# Shaping a nanobody against methionine–tRNA ligase

The starting design is a 112-residue nanobody, modelled with all three of its CDR loops against methionine–tRNA ligase. The target sequence may represent a single domain of the enzyme.

Target: MISFEDFKKLDIRIGKVESAERIPETDKLLKLSINFGEETRQIVSGIAEYISESEIVGRSYPFIVNLEPRTIRGEESQGMILAVGSDDGSFSLLEPSTEVKPGSKIR

Starting nanobody: EVQLVESGGGLVQAGGSLRLSCVASGIDDGLYLMAWYRQPPGNERDWVATILLEVTIYADSVKGRFTVSRDNAKNTLYLQMNSLEPEDTATYYCWDFELRIWGQGTLVTVSS

This is the structural model for those sequences.
């Protein structure tokens, strides 16, 4: 169990993918440029084997945006895309059911 | 290449302790959102514990006996397992939520 105070520490927002590029010499990593309205962020994610650059660009997804930045293969990552995955290899990204503005907060 | 490598598994008597390690390579730092899972022989992979920033959460079956910690300077995630029981026998895996990678696993066998 986590407390409600701990849950409130997460900042989750809808971001729109402006560009996507596979990180050279990796099979799994996409480097994404994500529009959150007032700002754009670079985010690295291990989703390359499930969705192509052309499929993901222009679509909106939920991201955790208040993680401390990481550096992965020399690329800075300023958040994390939320996804469904399981032991059977199933995978899904999550999209808003209706159009929402980039930067909209999930509560 | 980005990899997670688990170690520290082995044979231990019931009531004993082990500390598992998960070493990350290709990540400069930042083991902030990670988990431990385990797969008992012949069963599905089960969630054990998650660490998110300063928050740790545990499956009820291990709560109070297992502790997750990390050493970012060594790019290492740890699972301290105390008061081990035969039902803790499993292959233990670490998972990185952002990179969506598993390690190879390390086998823990708890004998009575």
């Amino acid at each position: 169990m986590i407390s409600f105070e701990d849950f409130k520490k997460l900042d989750i927002r809808i971001g729109k993918v402006e560009s996507a590029e596979r990180i050279p010499e990796t099979d799994k990593l996409l480097k994404l440029s994500i529009n959150f309205g007032e700002e754009t962020r670079q985010i690295v994610s291990g989703i390359a084997e499930y969705i192509s650059e052309s499929e993901i660009v222009g679509r909106s997804y939920p991201f955790i945006v208040n993680l401390e930045p990481r550096t992965i293969r020399g690329e800075e990552s300023q958040g994390m895309i939320l996804a469904v995955g399981s032991d059977d290899g199933s995978f899904s990204l999550l999209e808003p059911s209706t159009e929402v503005k980039p930067g909209s907060k999930i509560r | 290449e980005v990899q997670l490598v688990e170690s520290g598994g082995g044979l231990v008597q019931a009531g004993g302790s082990l500390r598992l390690s998960c070493v990350a390579s290709g990540i400069d730092d930042g083991l902030y959102l990670m988990a431990w899972y385990r797969q008992p022989p012949g069963n599905e992979r089960d969630w054990v514990a998650t660490i998110l920033l300063e928050v740790t959460i545990y499956a009820d079956s291990v709560k109070g006996r297992f502790t997750v910690s990390r050493d970012n300077a060594k790019n290492t995630l740890y699972l301290q397992m105390n008061s081990l029981e035969p039902e803790d026998t499993a292959t233990y895996y670490c998972w990185d939520f952002e990179l969506r990678i598993w390690g190879q696993g390390t086998l823990v066998t708890v004998s009575s």

Numbering runs sequentially along each chain and follows no antibody scheme. In CDR1, the binder's G26 and D28 form backbone hydrogen bonds with target R73 and T71. CDR2 lays aliphatic side chains against target I2, D6, L10 and L67. In CDR3, binder D96 and E98 form salt bridges with target R70, while binder F97 rests on target M80.

All structures and outcomes here come from computation, with no experimental measurement. Each design is made from and compared with the baseline, meaning the best design so far.

## 1. D28T/Y32G/E98Q/L99V

D28T/Y32G/E98Q/L99V is predicted to stabilize the complex and becomes the baseline. Binder Q98 trades the salt bridge with target R70 for a hydrogen bond and packing, and bonds to the backbone of target G79 instead of to S77. V99 touches target L29 as well as I72. T28 keeps the backbone bond to target T71, while G32 gives up the tyrosine's contacts with target E68. A closer CDR3 fit may outweigh that loss, though no substitution is isolated.

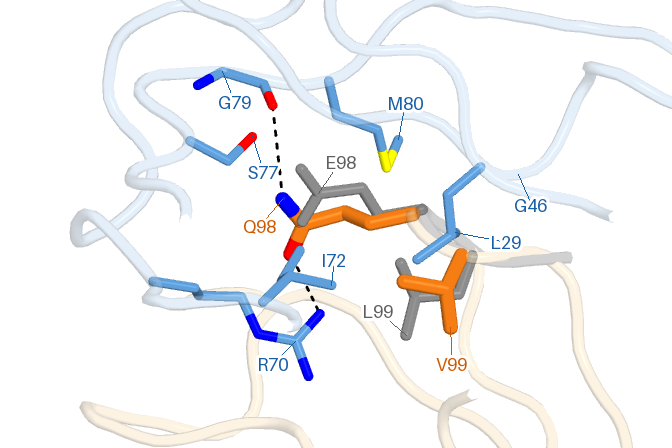
E98Q/L99V near target L29, R70, I72 and G79, with old side chains gray, new ones orange and target residues blue. Here and below, any dashes link polar atoms that lie close in one sampled model; some don't hold up in repeat predictions, and the text doesn't count them.

## 2. L31Q/L33E/V55S/D96E

L31Q/L33E/V55S/D96E is predicted to destabilize the complex greatly. No reliable binding arrangement emerges, so only the old contacts offer clues. L33E puts a charge where leucine met the nonpolar target M80, and D96E lengthens the acid paired with target R70. Either could spoil the fit.

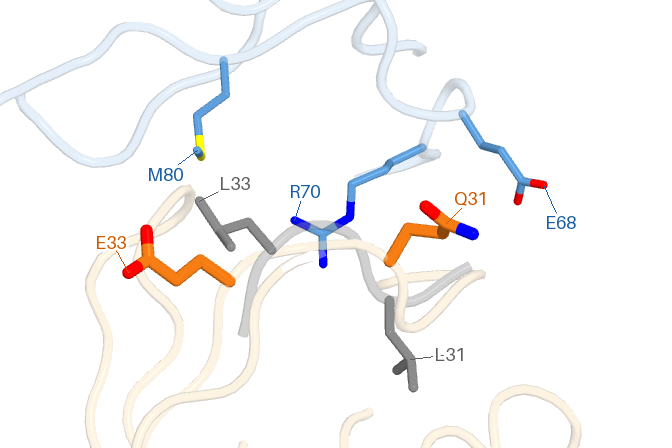
L31Q/L33E with target E68, R70 and M80.

## 3. T28S/L52K/V55E/Q98Y

A large destabilization is predicted for T28S/L52K/V55E/Q98Y, and the nanobody's placement becomes uncertain. Lysine replaces a leucine that lay against target L10, glutamate risks repulsion from target D6, and tyrosine removes the amide that bonded to target R70 and G79. All are plausible costs.

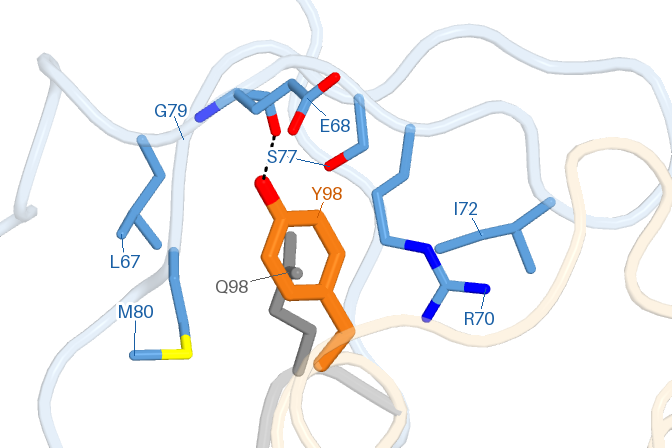
Q98Y among target L67, R70, I72, G79 and M80.

## 4. T28S/D96S/F97M

T28S/D96S/F97M is predicted to destabilize the complex severely, leaving no dependable model of the new contacts. Serine lacks the charge that paired binder D96 with target R70, and methionine replaces the flat ring on target M80 with a flexible chain. These changes seem more disruptive than T28S, at a position that bonded through its backbone.

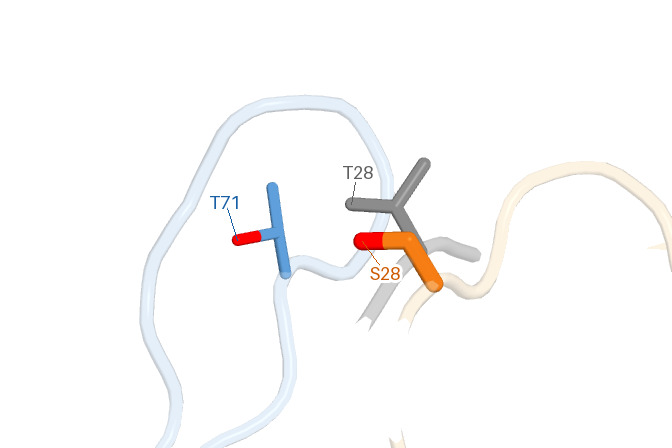
T28S beside target T71.

## 5. G30E/G32Q/R100Y

With G30E/G32Q/R100Y, the complex is predicted to be strongly destabilized, and its geometry is unresolved. Binder G30 had offered a backbone hydrogen bond to target R70, while R100 lay against target G46 and F91. Glycine permits backbone angles that other residues resist, so the substitutions may distort CDR1.

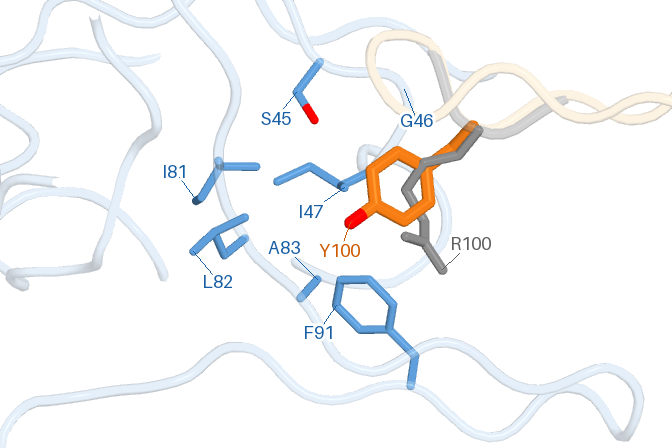
R100Y near target G46, I47, A83 and F91.

## 6. L31I/V99L/R100Q

L31I/V99L/R100Q leaves predicted stability essentially unchanged and is not carried forward. Binder I31 loses the backbone bond to target R70, L99 loses target L29, and Q100 keeps target G46 but not F91. Binder I27 also comes off target R70. In possible compensation, binder D29 gains a backbone bond with target T71, and L53 reaches target L10.

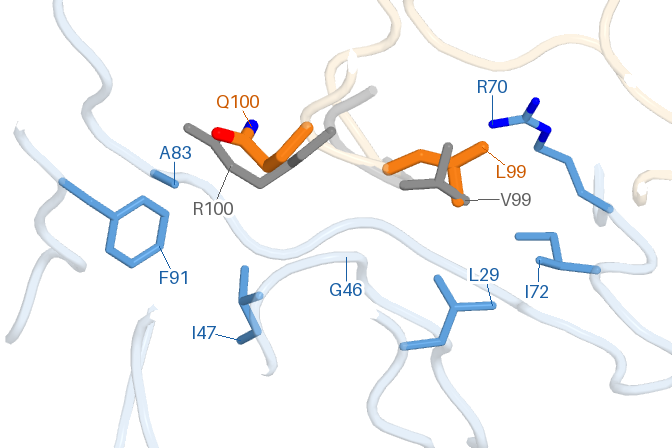
V99L/R100Q with target L29, G46, I72 and F91.

## 7. G26L/G32Y/D96W

The prediction for G26L/G32Y/D96W is a sharply destabilized complex, with no trustworthy pose to inspect. Tryptophan puts a bulky, neutral ring where the binder had a salt bridge to target R70. Leucine might also strain the backbone that bonded to target R73. G32Y simply restores the starting residue.

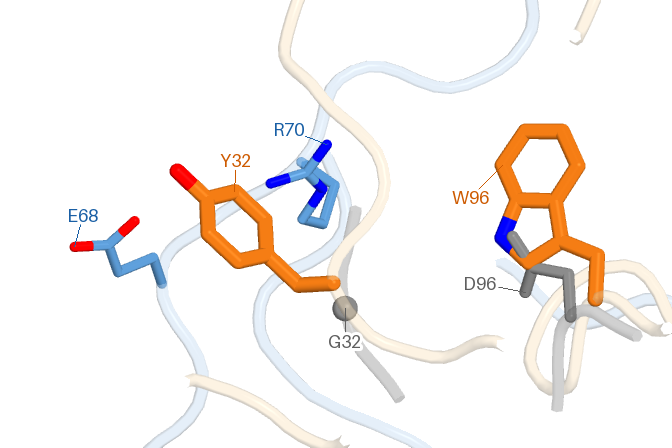
G32Y/D96W alongside target E68 and R70.

## 8. L31S/L33A/V55I

L31S/L33A/V55I is predicted to stabilize the complex, and these substitutions join those of design 1 in the baseline. The smaller A33 still touches target M80, and I55 stays against target D6. S31 only grazes target E68 and R70, and the backbone bonds from binder positions 30 and 31 to that arginine disappear. Binder L53 gains contact with target N66. Smaller CDR1 side chains may let the loops settle better, but the contacts do not clearly explain the gain.

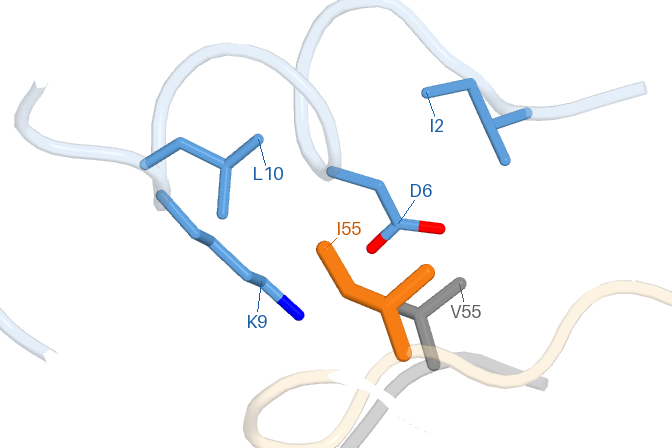
V55I near target I2, D6, K9 and L10.

## 9. T28H/L53I/Q98Y

T28H/L53I/Q98Y is predicted to destabilize the complex greatly. Binder Y98 lies against target L67, R70, I72 and M80, but loses glutamine's hydrogen bonds to target R70 and G79. I53 no longer reaches target N66. H28 retains its backbone bond with target T71, although binder D29 loses its own bond to that backbone. Extra packing appears to be a poor exchange for well-placed polar groups.

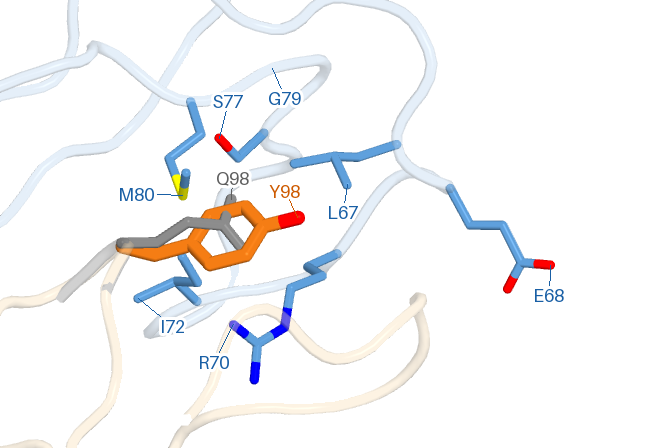
Q98Y with target L67, R70, I72, G79 and M80.

## 10. D29Q/S31D/D96R/R100Q

Severe destabilization is predicted for D29Q/S31D/D96R/R100Q, and the binder cannot be placed with confidence. D96R turns the partner of target R70 into a like charge, a probable source of trouble. S31D also brings an acid near target E68, and D29Q alters a residue that hydrogen-bonded to target T71.

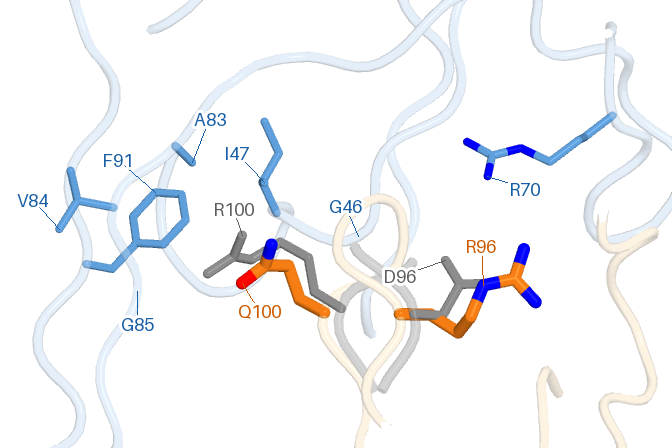
D96R/R100Q near target G46, R70 and F91.

## 11. G26K/I27M/L52I/D96V

G26K/I27M/L52I/D96V is predicted to destabilize the complex by a wide margin. Binder V96 cannot form the salt bridge and scarcely meets target R70. K26 keeps the backbone bond with target R73 but sets a positive charge beside it. I52 loses target I64, and binder D29 loses its bonds to target T71. Gains such as M27 reaching target I72 apparently cannot compensate.

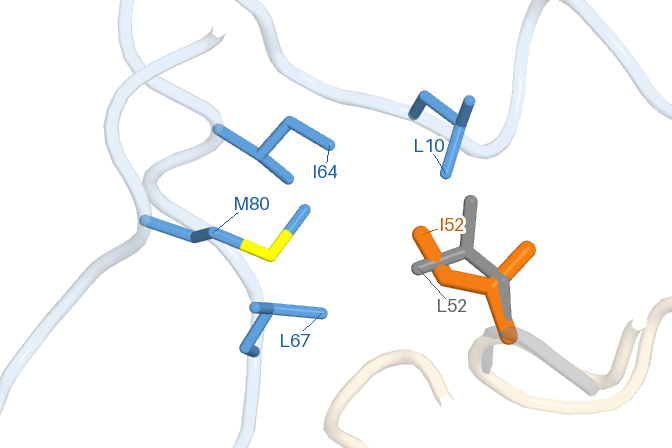
L52I among target L10, I64, L67 and M80.

## 12. G30S/S31D/L52V/D96L

For G30S/S31D/L52V/D96L, the predicted destabilization is large. Binder S30 gains a hydrogen bond to target R70, and D31 bonds to the backbone of target E68, though close to its negative charge. Meanwhile, L96 forfeits the salt bridge, and the shorter V52 largely withdraws from target L10, I64 and L67. Those losses probably outweigh the added hydrogen bonds.

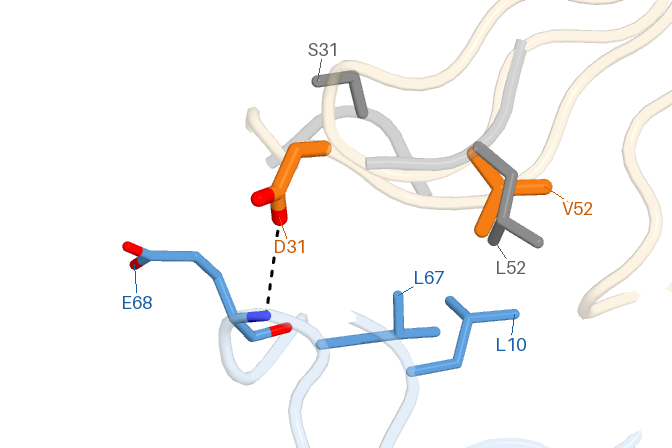
S31D/L52V near target L10, L67 and E68, with the old binder superimposed on the new pose.

## 13. G26E/E54W/Q98V

G26E/E54W/Q98V is predicted to destabilize the complex strongly. Binder E26 gains a salt bridge with target R73, while W54 loses the one with target K9. V98 preserves the backbone bond to target G46 and contact with M80, but not the hydrogen bonds to target R70 and G79. As in design 9, the glutamine's amide may be hard to replace.

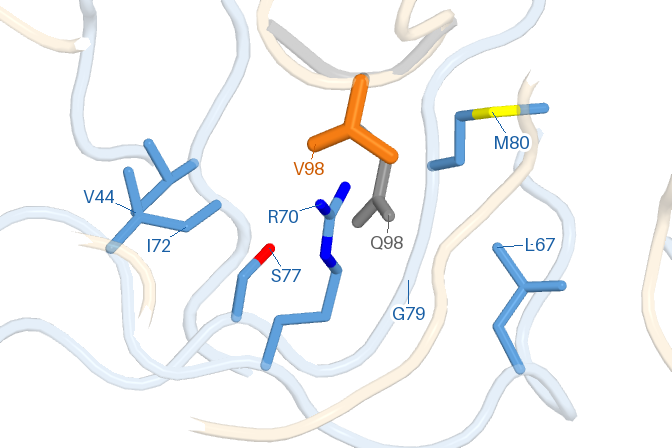
Q98V beside target R70, G79 and M80.

## 14. D29T/L53S/I57S

D29T/L53S/I57S is predicted to destabilize the complex, though less drastically than design 13. Neither serine keeps a lasting contact, whereas binder L53 had touched target L10, N66 and L67, and I57 had touched target I2. T29 also loses aspartate's bonds to target T71. Small polar residues seem ill suited to the mostly nonpolar surface under CDR2.

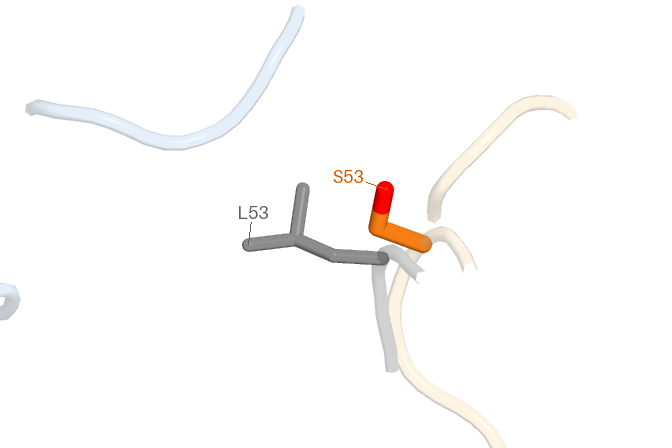
L53S, with the old binder overlaid on the new pose and no target residue near enough to draw.

## 15. G26F/A33G/L52V/I55L

A heavily destabilized complex is predicted for G26F/A33G/L52V/I55L. Binder F26 loses the backbone bond to target R73, G33 has no side chain to offer target M80, and V52 only brushes target L67. L55 remains against target D6. Contacts thin out across both CDR1 and CDR2, so the damage may be cumulative.

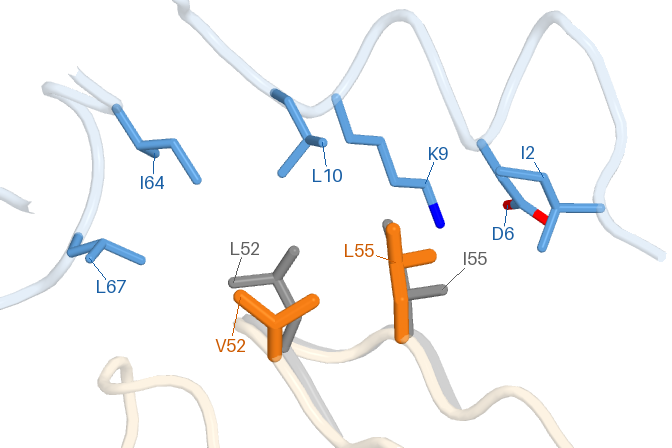
L52V/I55L with target D6, L10, I64 and L67.

## 16. S31G/L52V/I55V/D96G

S31G/L52V/I55V/D96G is predicted to destabilize the complex severely. Binder G31 gains a backbone bond to target R70, and V55 still meets target D6. However, G96 loses the salt bridge, Q98 loses its bond to target G79, and V52 hardly reaches target L10 and L67. As in design 12, a new hydrogen bond to the arginine does not appear to cover such losses.

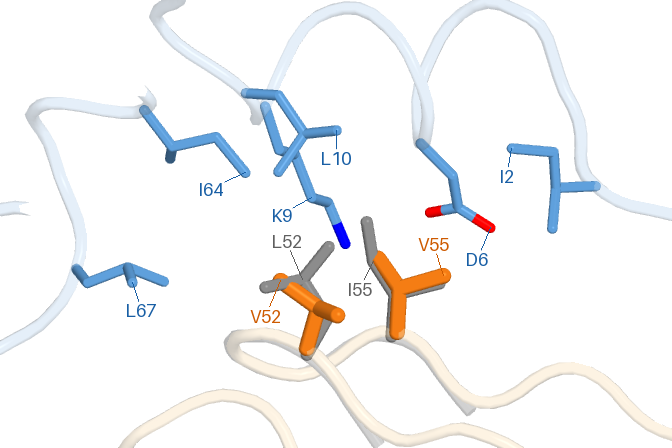
L52V/I55V near target D6, L10, I64 and L67.

## 17. G32L/E54Y/F97Y/R100K

With G32L/E54Y/F97Y/R100K, a major destabilization is predicted. Binder Y54 loses both the salt bridge and the packing with target K9. The rest looks benign: L32 meets target E68, Y97 stays on target M80, and K100 adds target I47. The lost charge pair is the most visible suspect, though the contacts alone may not explain so large an effect.

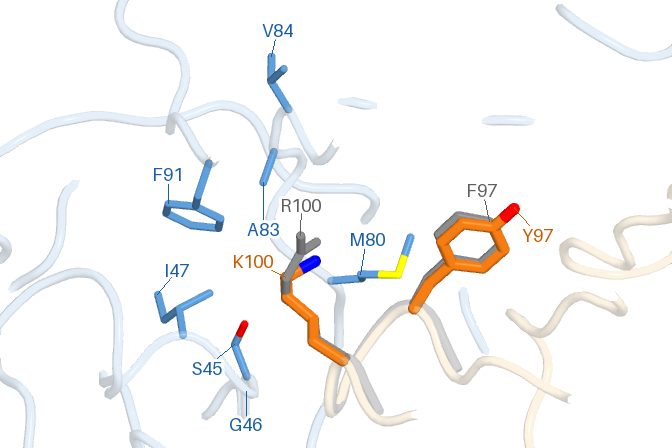
F97Y/R100K with target G46, I47, M80 and F91.

## What this target wants from a binder

Design 8 is the best overall, carrying D28T/L31S/Y32G/L33A/V55I/E98Q/L99V. Together these substitutions are predicted to stabilize the complex greatly relative to the start, with moderate confidence in the modelled interface.

Final nanobody: EVQLVESGGGLVQAGGSLRLSCVASGITDGSGAMAWYRQPPGNERDWVATILLEITIYADSVKGRFTVSRDNAKNTLYLQMNSLEPEDTATYYCWDFQVRIWGQGTLVTVSS

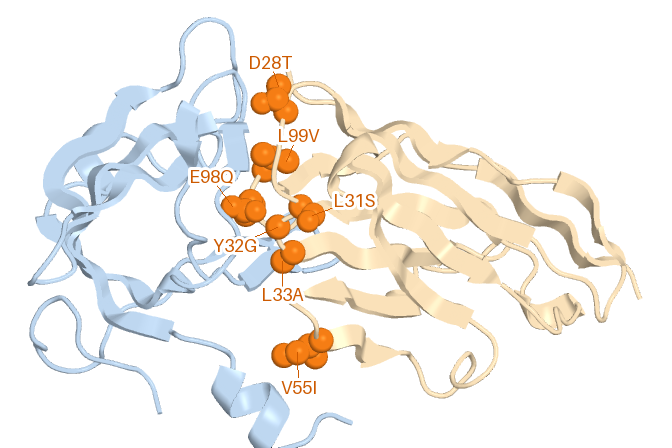
The whole final complex, with the target pale blue, the binder pale orange and side chains that differ from the start as orange spheres.

The predictions favor a close polar fit around target R70: a short acid at binder position 96 for the salt bridge, and glutamine at 98 to bond with both the arginine and the backbone of target G79. Nonpolar packing surrounds them, with binder A33 and F97 on target M80, and V99 on target L29 and I72.

In CDR2, they favor leucines at 52 and 53 over target L10 and L67, aliphatic residues at 55 and 57, and glutamate at 54 opposite target K9. In CDR1, the preferred arrangement keeps glycine at 26 bonded to the backbone of target R73, T28 and D29 bonded to target T71, and small residues from 30 to 33. Binder positions 31, 99 and 100 tolerate some variation.

The predictions argue against replacing binder D96, shortening L52, exchanging Q98 or E54 for hydrophobic or aromatic residues, and placing like charges beside target D6, E68, R70 or R73. Because substitutions always came in groups, these preferences are inferred from patterns across designs, and none is established for a single residue alone.